Researcher: The target is a Clostridium phospholipase C/D domain-containing protein, possibly just one domain of it: MLYKTHLEIGENTFNTIEGRGRNLIDKKSFLKGNVLPDISPKYRLKKHGRKQFEEIIDEKVKELSRLSSDEIINHLGKEKFSIELGVICHFLCDFFSLPHDEEWGFKESVTLKHVLYEKKLHKVFSKDIIIKDSYKILGNSDYDVFFKNALKKYRDVYGHRNDLFFAMYLNNSVVRYVLESIEENDKINLSKEKHIAF

The starting nanobody, numbered sequentially, is: QVKLQESGGGLVQPGGSLRLSCASSVPLSDMLVTGWYRQAPGKQRELVAGIDFGGETDYADSVKGRFTISRDDAKNTVFLQMNSLTTEDTAVYYCNAYELEDLKLFEYWGQGTQVTVSS

Computed backbone of the complex, before any changes:
């Protein structure tokens, strides 16, 4: 996906965030995270296949979802949190904009077609496609089920507009999941503090 | 206009050391990533090392343990300390930086500095 498309999807995702969790995110840092994997040696010096995208997404979602607001504000920092969240969004977009299944050997067979596909994807986005929809996935193992179902739907339907819809829908849904998980962690921590106090 | 200026290249014997500097006309703290690339004659330009705006560093496998990237924000300068040099390190070394502003990604390059490792 072109870096401009990543930034535009990222801005849409940020603008759909509602509630107290929005205060944990610095917009500028979040957008930096959405392009960082295309330019950072941390990500550029490693090959990125479908398996590696899934591992990066899963690891970062789990890591961020166990944090509290206090840990973000006073230890990790809003900027670092926002960057990591943006990196998740970047790989979600690339994962669902791939023109092939992992069984097809993406890098060798479709390089020129991939570049042309990404350019067409960007042109479709400039038609003011705004997606506010998200899936609430908070709950036991709901994230894993959601992700598998989204993969299944993506394989069943192809097209530039469909890829944009799924990328934006997934970004909104995963960001919502992370922020709602943090809010739940805050409630647990507050309850523990009350039990400790006299 | 952002200007990157490399210095510190030269001729060195195998096993020797060099320190490259890249001076920036603007604060490097404004850059998303600053890094070093190199290009040997007849080869493609390759990423050697980078440092992000948070100070996290990463290296190509071919230089890990021998090269160290660092940044001095007060001097607006990024450094590449190169130790245990071999003839395979002979290349033009380029400083590079990326800046994100107003939903645009800007890419900046220096003019390059020659590093030659020969006995």
């Amino acid at each position: 996906m072109l870096y401009k498309t990543h930034l535009e999807i990222g801005e849409n995702t940020f603008n759909t965030i509602e509630g107290r969790g929005r205060n944990l995110i610095d917009k500028k840092s979040f957008l930096k995270g959405n392009v960082l994997p295309d330019i950072s040696p941390k990500y550029r010096l490693k090959k990125h296949g479908r398996k590696q995208f899934e591992e990066i997404i899963d690891e970062k979602v789990k890591e961020l979802s166990r944090l509290s607001s206090d840990e973000i504000i006073n230890h990790l920092g809003k900027e670092k949190f926002s960057i990591e969240l943006g990196v998740i969004c970047h790989f979600l977009c690339d994962f669902f904009s791939l023109p092939h299944d992992e069984e097809w050997g993406f890098k060798e067979s479709v390089t020129l077609k991939h570049v042309l596909y990404e350019k067409k994807l960007h042109k479709v986005f400039s038609k003011d496609i705004i997606i506010k929809d998200s899936y609430k996935i908070l709950g036991n193992s709901d994230y894993d089920v959601f992700f598998k179902n989204a993969l299944k739907k993506y394989r069943d339907v192809y097209g530039h507009r469909n890829d944009l819809f799924f990328a934006m829908y997934l970004n909104n849904s995963v960001v919502r999941y992370v922020l709602e998980s943090i809010e739940e962690n805050d409630k647990i921590n507050l309850s523990k503090e009350k039990h400790i106090a006299f | 206009q952002v200007k990157l200026q490399e210095s510190g290249g030269g001729l060195v014997q195998p096993g020797g050391s060099l320190r490259l500097s890249c001076a920036s006309s603007v604060p490097l703290s404004d850059m998303l990533v600053t890094g070093w690339y190199r290009q040997a004659p007849g080869k493609q330009r390759e990423l050697v090392a980078g440092i992000d705006f948070g100070g996290e560093t990463d290296y190509a496998d071919s230089v890990k343990g021998r090269f160290t990237i660092s940044r001095d924000d007060a001097k607006n300068t990024v450094f590449l300390q190169m130790n245990s040099l071999t003839t395979e390190d002979t290349a033009v070394y380029y400083c590079n930086a990326y800046e994100l502003e107003d939903l645009k990604l800007f890419e900046y390059w220096g003019q390059g500095t020659q590093v030659t490792v020969s006995s």

Modeller: Every structure and binding verdict here comes from computation, not experimental data.

Researcher: Say whether F53H, in the binder's CDR2, hurts or helps binding.

Modeller: Neither, by prediction. Phenylalanine rests against the target's K32 and I83, while the smaller, more polar histidine makes no lasting contact. Those contacts seem to contribute little, and the starting design remains the current lead.

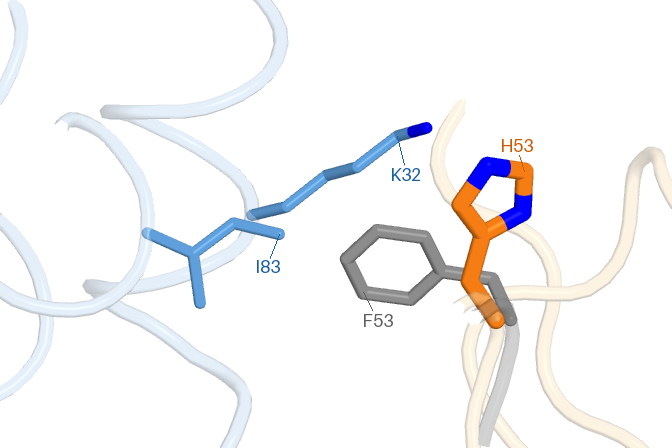
F53H near the target's K32 and I83, with the old side chain gray, the new one orange and target residues blue. Dashes in these pictures mark polar contacts in a single prediction; some don't hold up in repeat predictions, and the text doesn't count them.

Researcher: Suppose L100F were present in CDR3. Would this become a poorer binder?

Modeller: No, a better one in the prediction, and it becomes the current lead. Leucine touches the target's L7, L31 and K32; phenylalanine trades L31 for V35, and its broad ring may cover this largely nonpolar helical surface better. Elsewhere, binder V33 gains target P41 and binder L105's backbone hydrogen-bonds to target Y3, while binder F53 and L103 lose target K32 and L7, respectively.

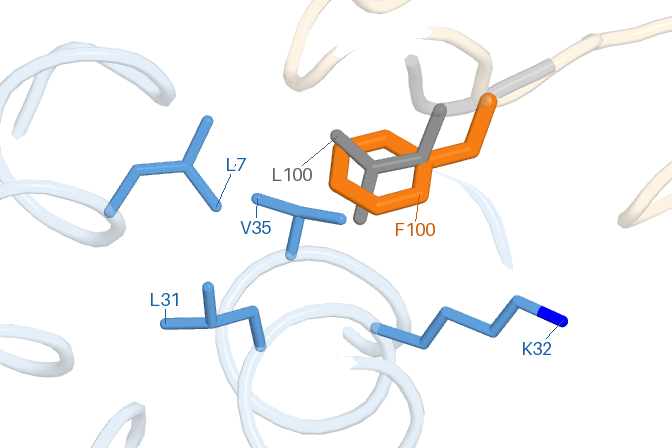
L100F beside the target's L7, L31, K32 and V35.

Researcher: Relative to the current lead, would Y98M in CDR3 be expected to raise or lower binding?

Modeller: Lower it sharply, most likely, so tyrosine stays. Both side chains lie against the target's I39, so the contacts don't explain the drop. Flexible methionine may be a poor substitute for a rigid ring.

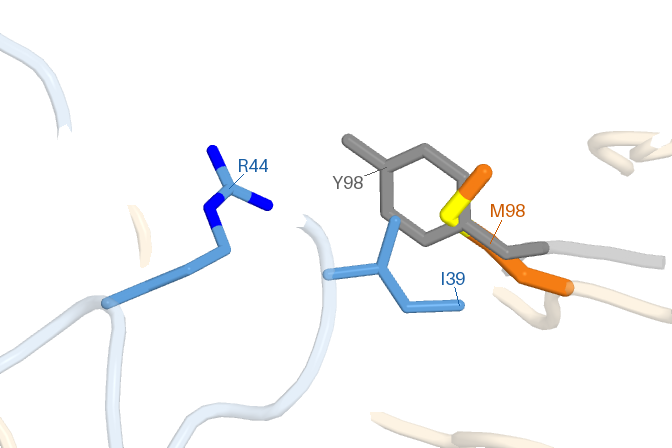
Y98M with the target's I39 and R44.

Researcher: Tell me if F53Y compromises binding.

Modeller: It doesn't; it strengthens predicted binding and joins the current lead. Either ring meets the target's I83, leaving the gain unexplained by contacts. The added hydroxyl might suit a surface bordered by lysines.

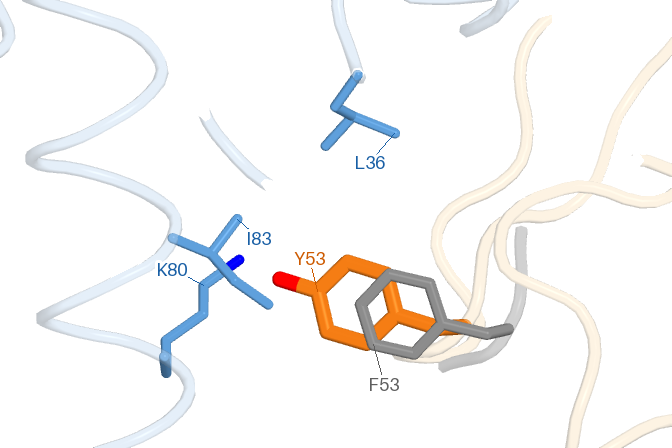
F53Y with the target's L36, K80 and I83.

Researcher: Does L32Y, in CDR1, hurt or help?

Modeller: Neither, as modelled, so leucine stays. Tyrosine keeps leucine's contacts with the target's L36 and I39, and also touches target K32 and hydrogen-bonds to its backbone. Binder Y37 and F100 gain contact with target R44 and K28, respectively, yet a busier interface brings no clear benefit.

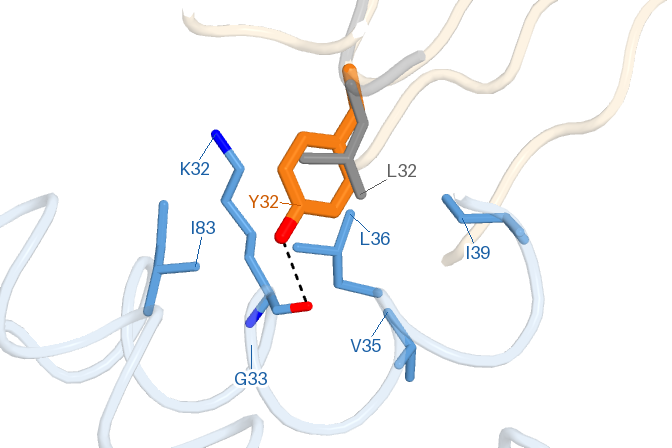
L32Y among target residues including K32, L36 and I39.

Researcher: Suppose Y53R were present. Would binding be poorer?

Modeller: Yes, far poorer by prediction, so it is dropped. Arginine gives up tyrosine's contact with the target's I83 and brings positive charge close to target K32. Since histidine lost I83 harmlessly earlier, repulsion is the likelier cause.

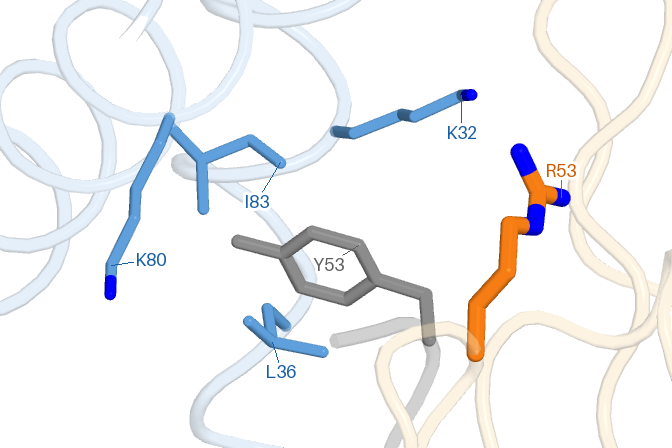
Y53R with the target's K32, L36, K80 and I83.

Researcher: Would L103F in CDR3 raise or lower binding?

Modeller: Neither; it would likely leave binding unchanged, and the current lead stands. Leucine only grazes the target's Y3, L7 and L31. Phenylalanine settles against L31, and binder F100 reaches target K28, but position 103 appears too peripheral for extra bulk to pay.

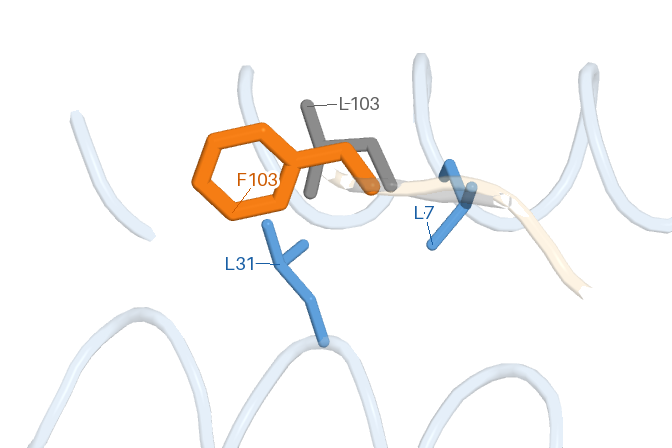
L103F near the target's L7 and L31.

Researcher: Tell me if G54D, in CDR2, compromises binding.

Modeller: It doesn't; predicted binding improves, and this becomes the current lead. Glycine has no stable contact, whereas aspartate forms a salt bridge with the target's K80. Binder D52 also gains a hydrogen bond to target S40, and binder F100 touches target K28. Pairing opposite charges plausibly drives the gain, perhaps helped by those neighbouring adjustments.

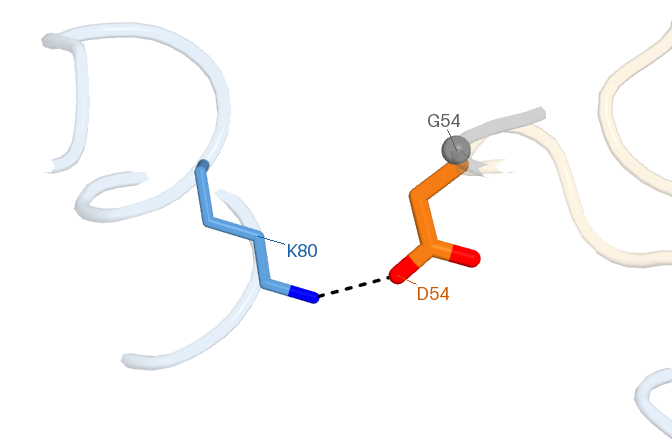
G54D with the target's K80.

Researcher: Say whether V33S in CDR1 hurts or helps.

Modeller: Neither, in the prediction, so valine stays. It nestles against the target's I39, P41 and loop residue S40, which the smaller serine only skims. Binder F100 also loses target K28. Close packing at position 33 seems dispensable.

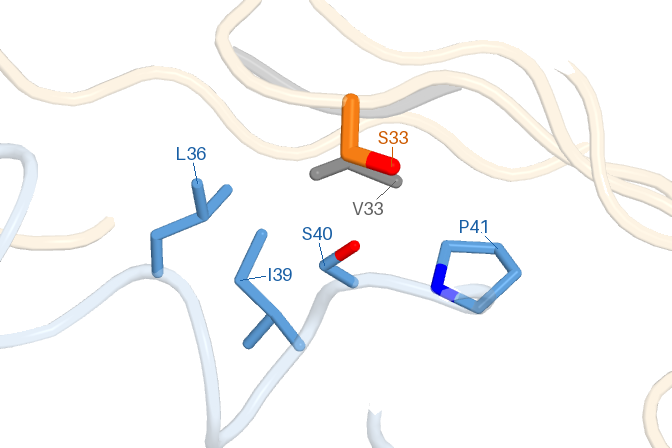
V33S beside the target's L36, I39, S40 and P41.

Researcher: With L105I in CDR3, would this be a poorer binder?

Modeller: No, it is expected to be about as good, and the current lead holds. Isoleucine keeps the target's Y3 but exchanges I39 for V35, while binder F100 loses target K28. One nonpolar contact apparently substitutes for another.

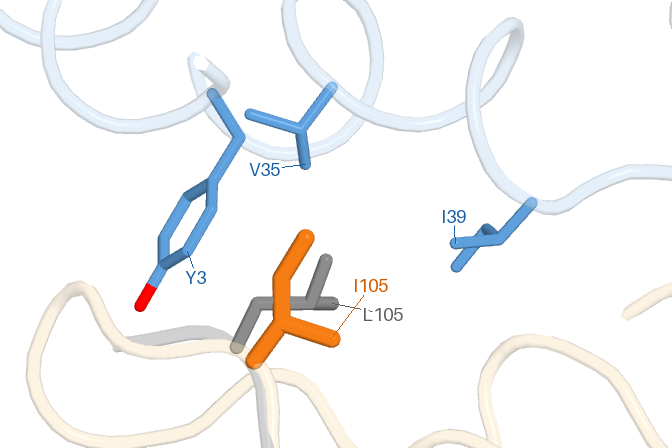
L105I with the target's Y3, V35 and I39.

Researcher: Relative to the current lead, would Y98S raise or lower binding?

Modeller: Lower it greatly, most likely, so it is discarded. Serine hardly reaches the target's I39, where tyrosine sits snugly, and binder L32 and F100 lose target K32 and K28, respectively. Taken with methionine, this suggests that tyrosine's shape matters beyond simply touching I39.

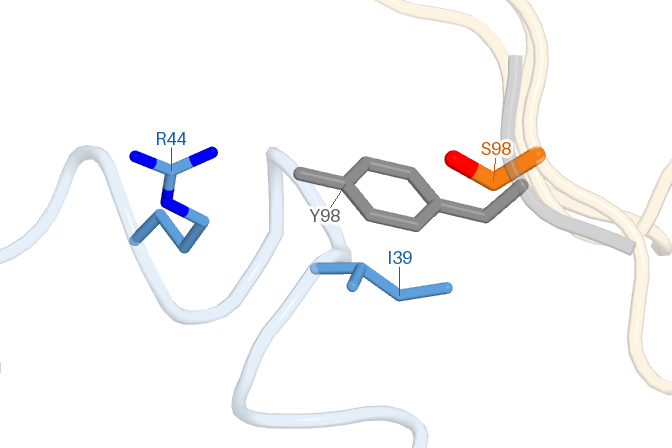
Y98S near the target's I39 and R44.

Researcher: Tell me if D52E, in CDR2, compromises binding.

Modeller: No, modelled binding is intact, though aspartate stays. Glutamate preserves both the negative charge and the hydrogen bond to the target's S40. That seems sufficient, even as binder V33 loses target S40 and binder E56 stops packing against target K42.

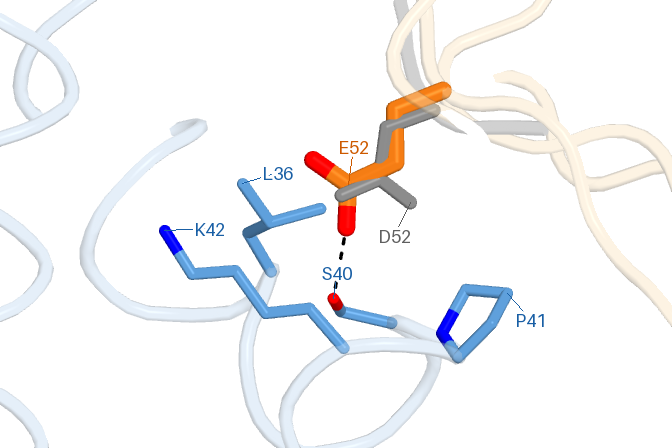
D52E with the target's L36, S40, P41 and K42.

Researcher: Does V33L hurt or help?

Modeller: It hurts predicted binding badly, so valine remains. Leucine retains the target's I39 and P41 but loses S40, and binder D52's hydrogen bond to S40 disappears. Since serine is tolerated, the longer side chain probably crowds a tight space.

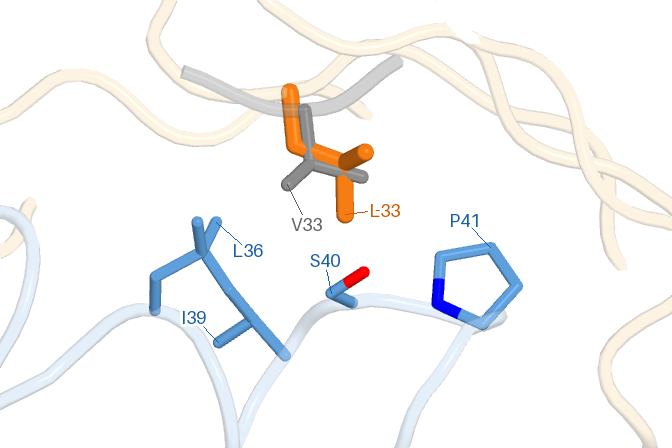
V33L against the target's L36, I39, S40 and P41.

Researcher: Suppose D52H were present. Would binding suffer?

Modeller: Yes, it is predicted to be poorer, and the mutation is left out. Histidine still hydrogen-bonds to the target's S40 and adds packing with L36, S40 and K42. Binder E56 loses its packing against target K42, but that also happens harmlessly with D52E. Losing negative charge near the lysine, or inserting a ring, is the likelier cost.

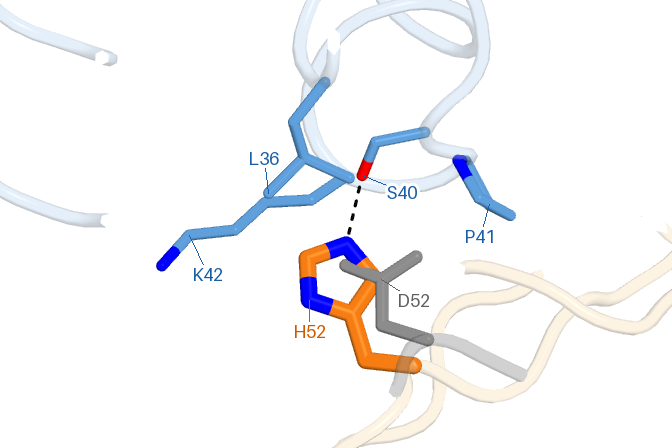
D52H among the target's L36, S40, P41 and K42.

Researcher: Would E101V in CDR3 raise or lower binding?

Modeller: Neither, most likely, so glutamate stays. Its salt bridge with the target's K28 vanishes, and valine finds no steady partner. Binder L32 and F100 also lose target K32 and K28, respectively. The bridge may be too exposed to water to matter much.

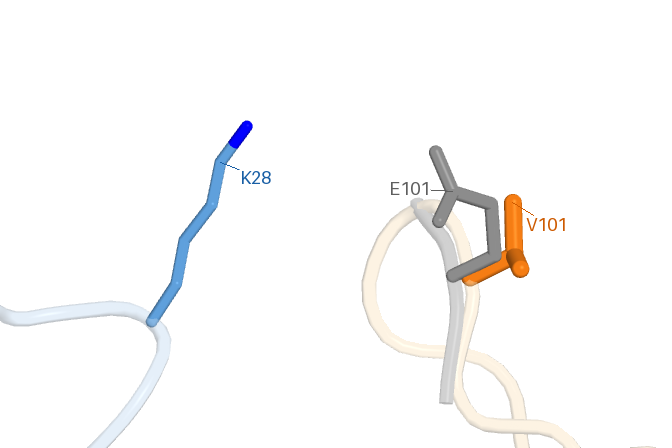
E101V with the target's K28.

Researcher: Tell me if E101D compromises binding.

Modeller: No, predicted binding holds, and the current lead is unchanged. The shorter aspartate keeps the charge but only brushes the target's K28, again suggesting that glutamate's salt bridge is optional.

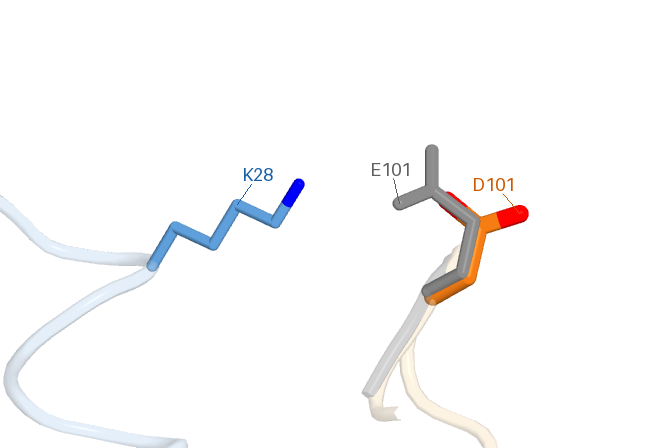
E101D near the target's K28.

Researcher: Say whether F100I hurts or helps.

Modeller: It hurts, by prediction, so phenylalanine stays. Isoleucine keeps the target's K32 and V35 but loses L7, K28 and L31, and a new contact between binder L105 and target V35 doesn't compensate. Like leucine, it probably covers this patch less fully than the ring does.

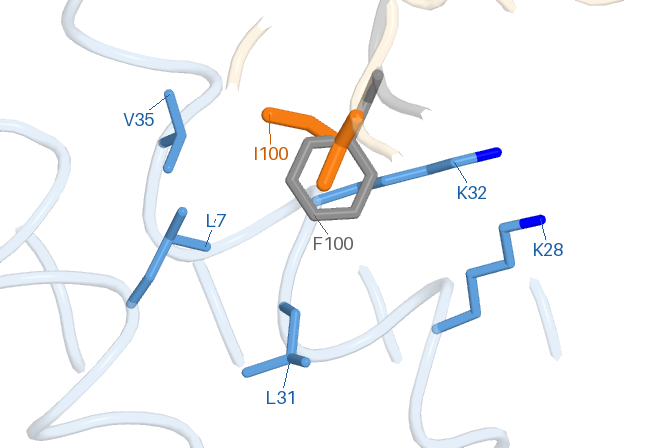
F100I with the target's L7, K28, L31, K32 and V35.

Researcher: With D58W in CDR2, would this be a poorer binder?

Modeller: No, about as good in the model, so aspartate stays. Tryptophan keeps the target's P41 and swaps K42 for L45. Meanwhile binder V33 loses target P41 and the binder's framework L47 loses target L45, so the large ring may merely take over its neighbours' contacts.

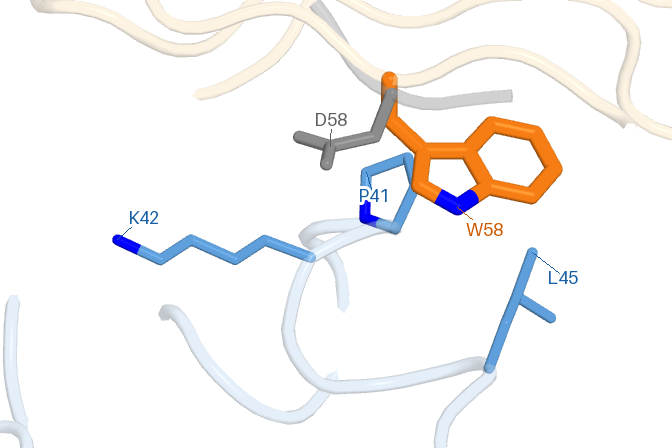
D58W beside the target's P41, K42 and L45.

Researcher: Which design is best overall?

Modeller: The one carrying L100F, F53Y and G54D. It is predicted to bind far better than the start, with a confidently modelled interface: QVKLQESGGGLVQPGGSLRLSCASSVPLSDMLVTGWYRQAPGKQRELVAGIDYDGETDYADSVKGRFTISRDDAKNTVFLQMNSLTTEDTAVYYCNAYEFEDLKLFEYWGQGTQVTVSS

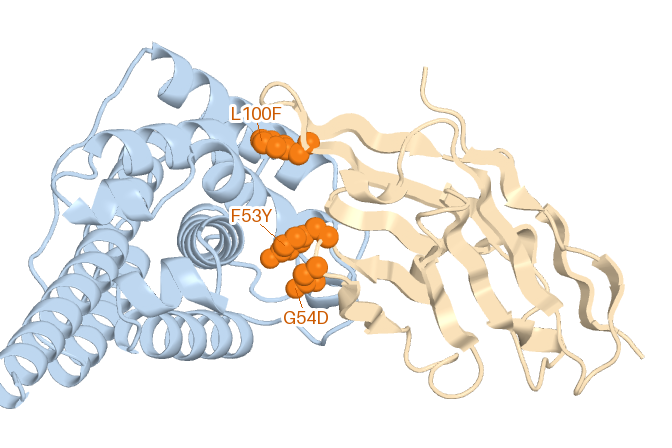
The final complex, with the target pale blue, the binder pale orange and side chains that differ from the start as orange spheres.

Researcher: What does this target want from a binder?

Modeller: The predictions favor aromatic rings on its nonpolar helical surfaces: binder Y98 against target I39, binder F100 across target L7, L31, K32 and V35, and binder Y53 beside target I83. They also favor acids in CDR2, with binder D54 pairing with target K80, and aspartate or glutamate at 52 hydrogen-bonding to target S40. Binder position 33 should stay small.

Binder E56 bridges to target K42, and the binder's framework Y37 and L47 meet target R44 and P41/L45, though no round tests those positions. Binder positions 32, 58, 101, 103 and 105 accept the mutations tried without clear gain.

The predictions argue against arginine at 53, leucine at 33, histidine at 52, and aliphatic or small replacements for the rings at 98 and 100. Extra contacts alone are no assurance of better predicted binding.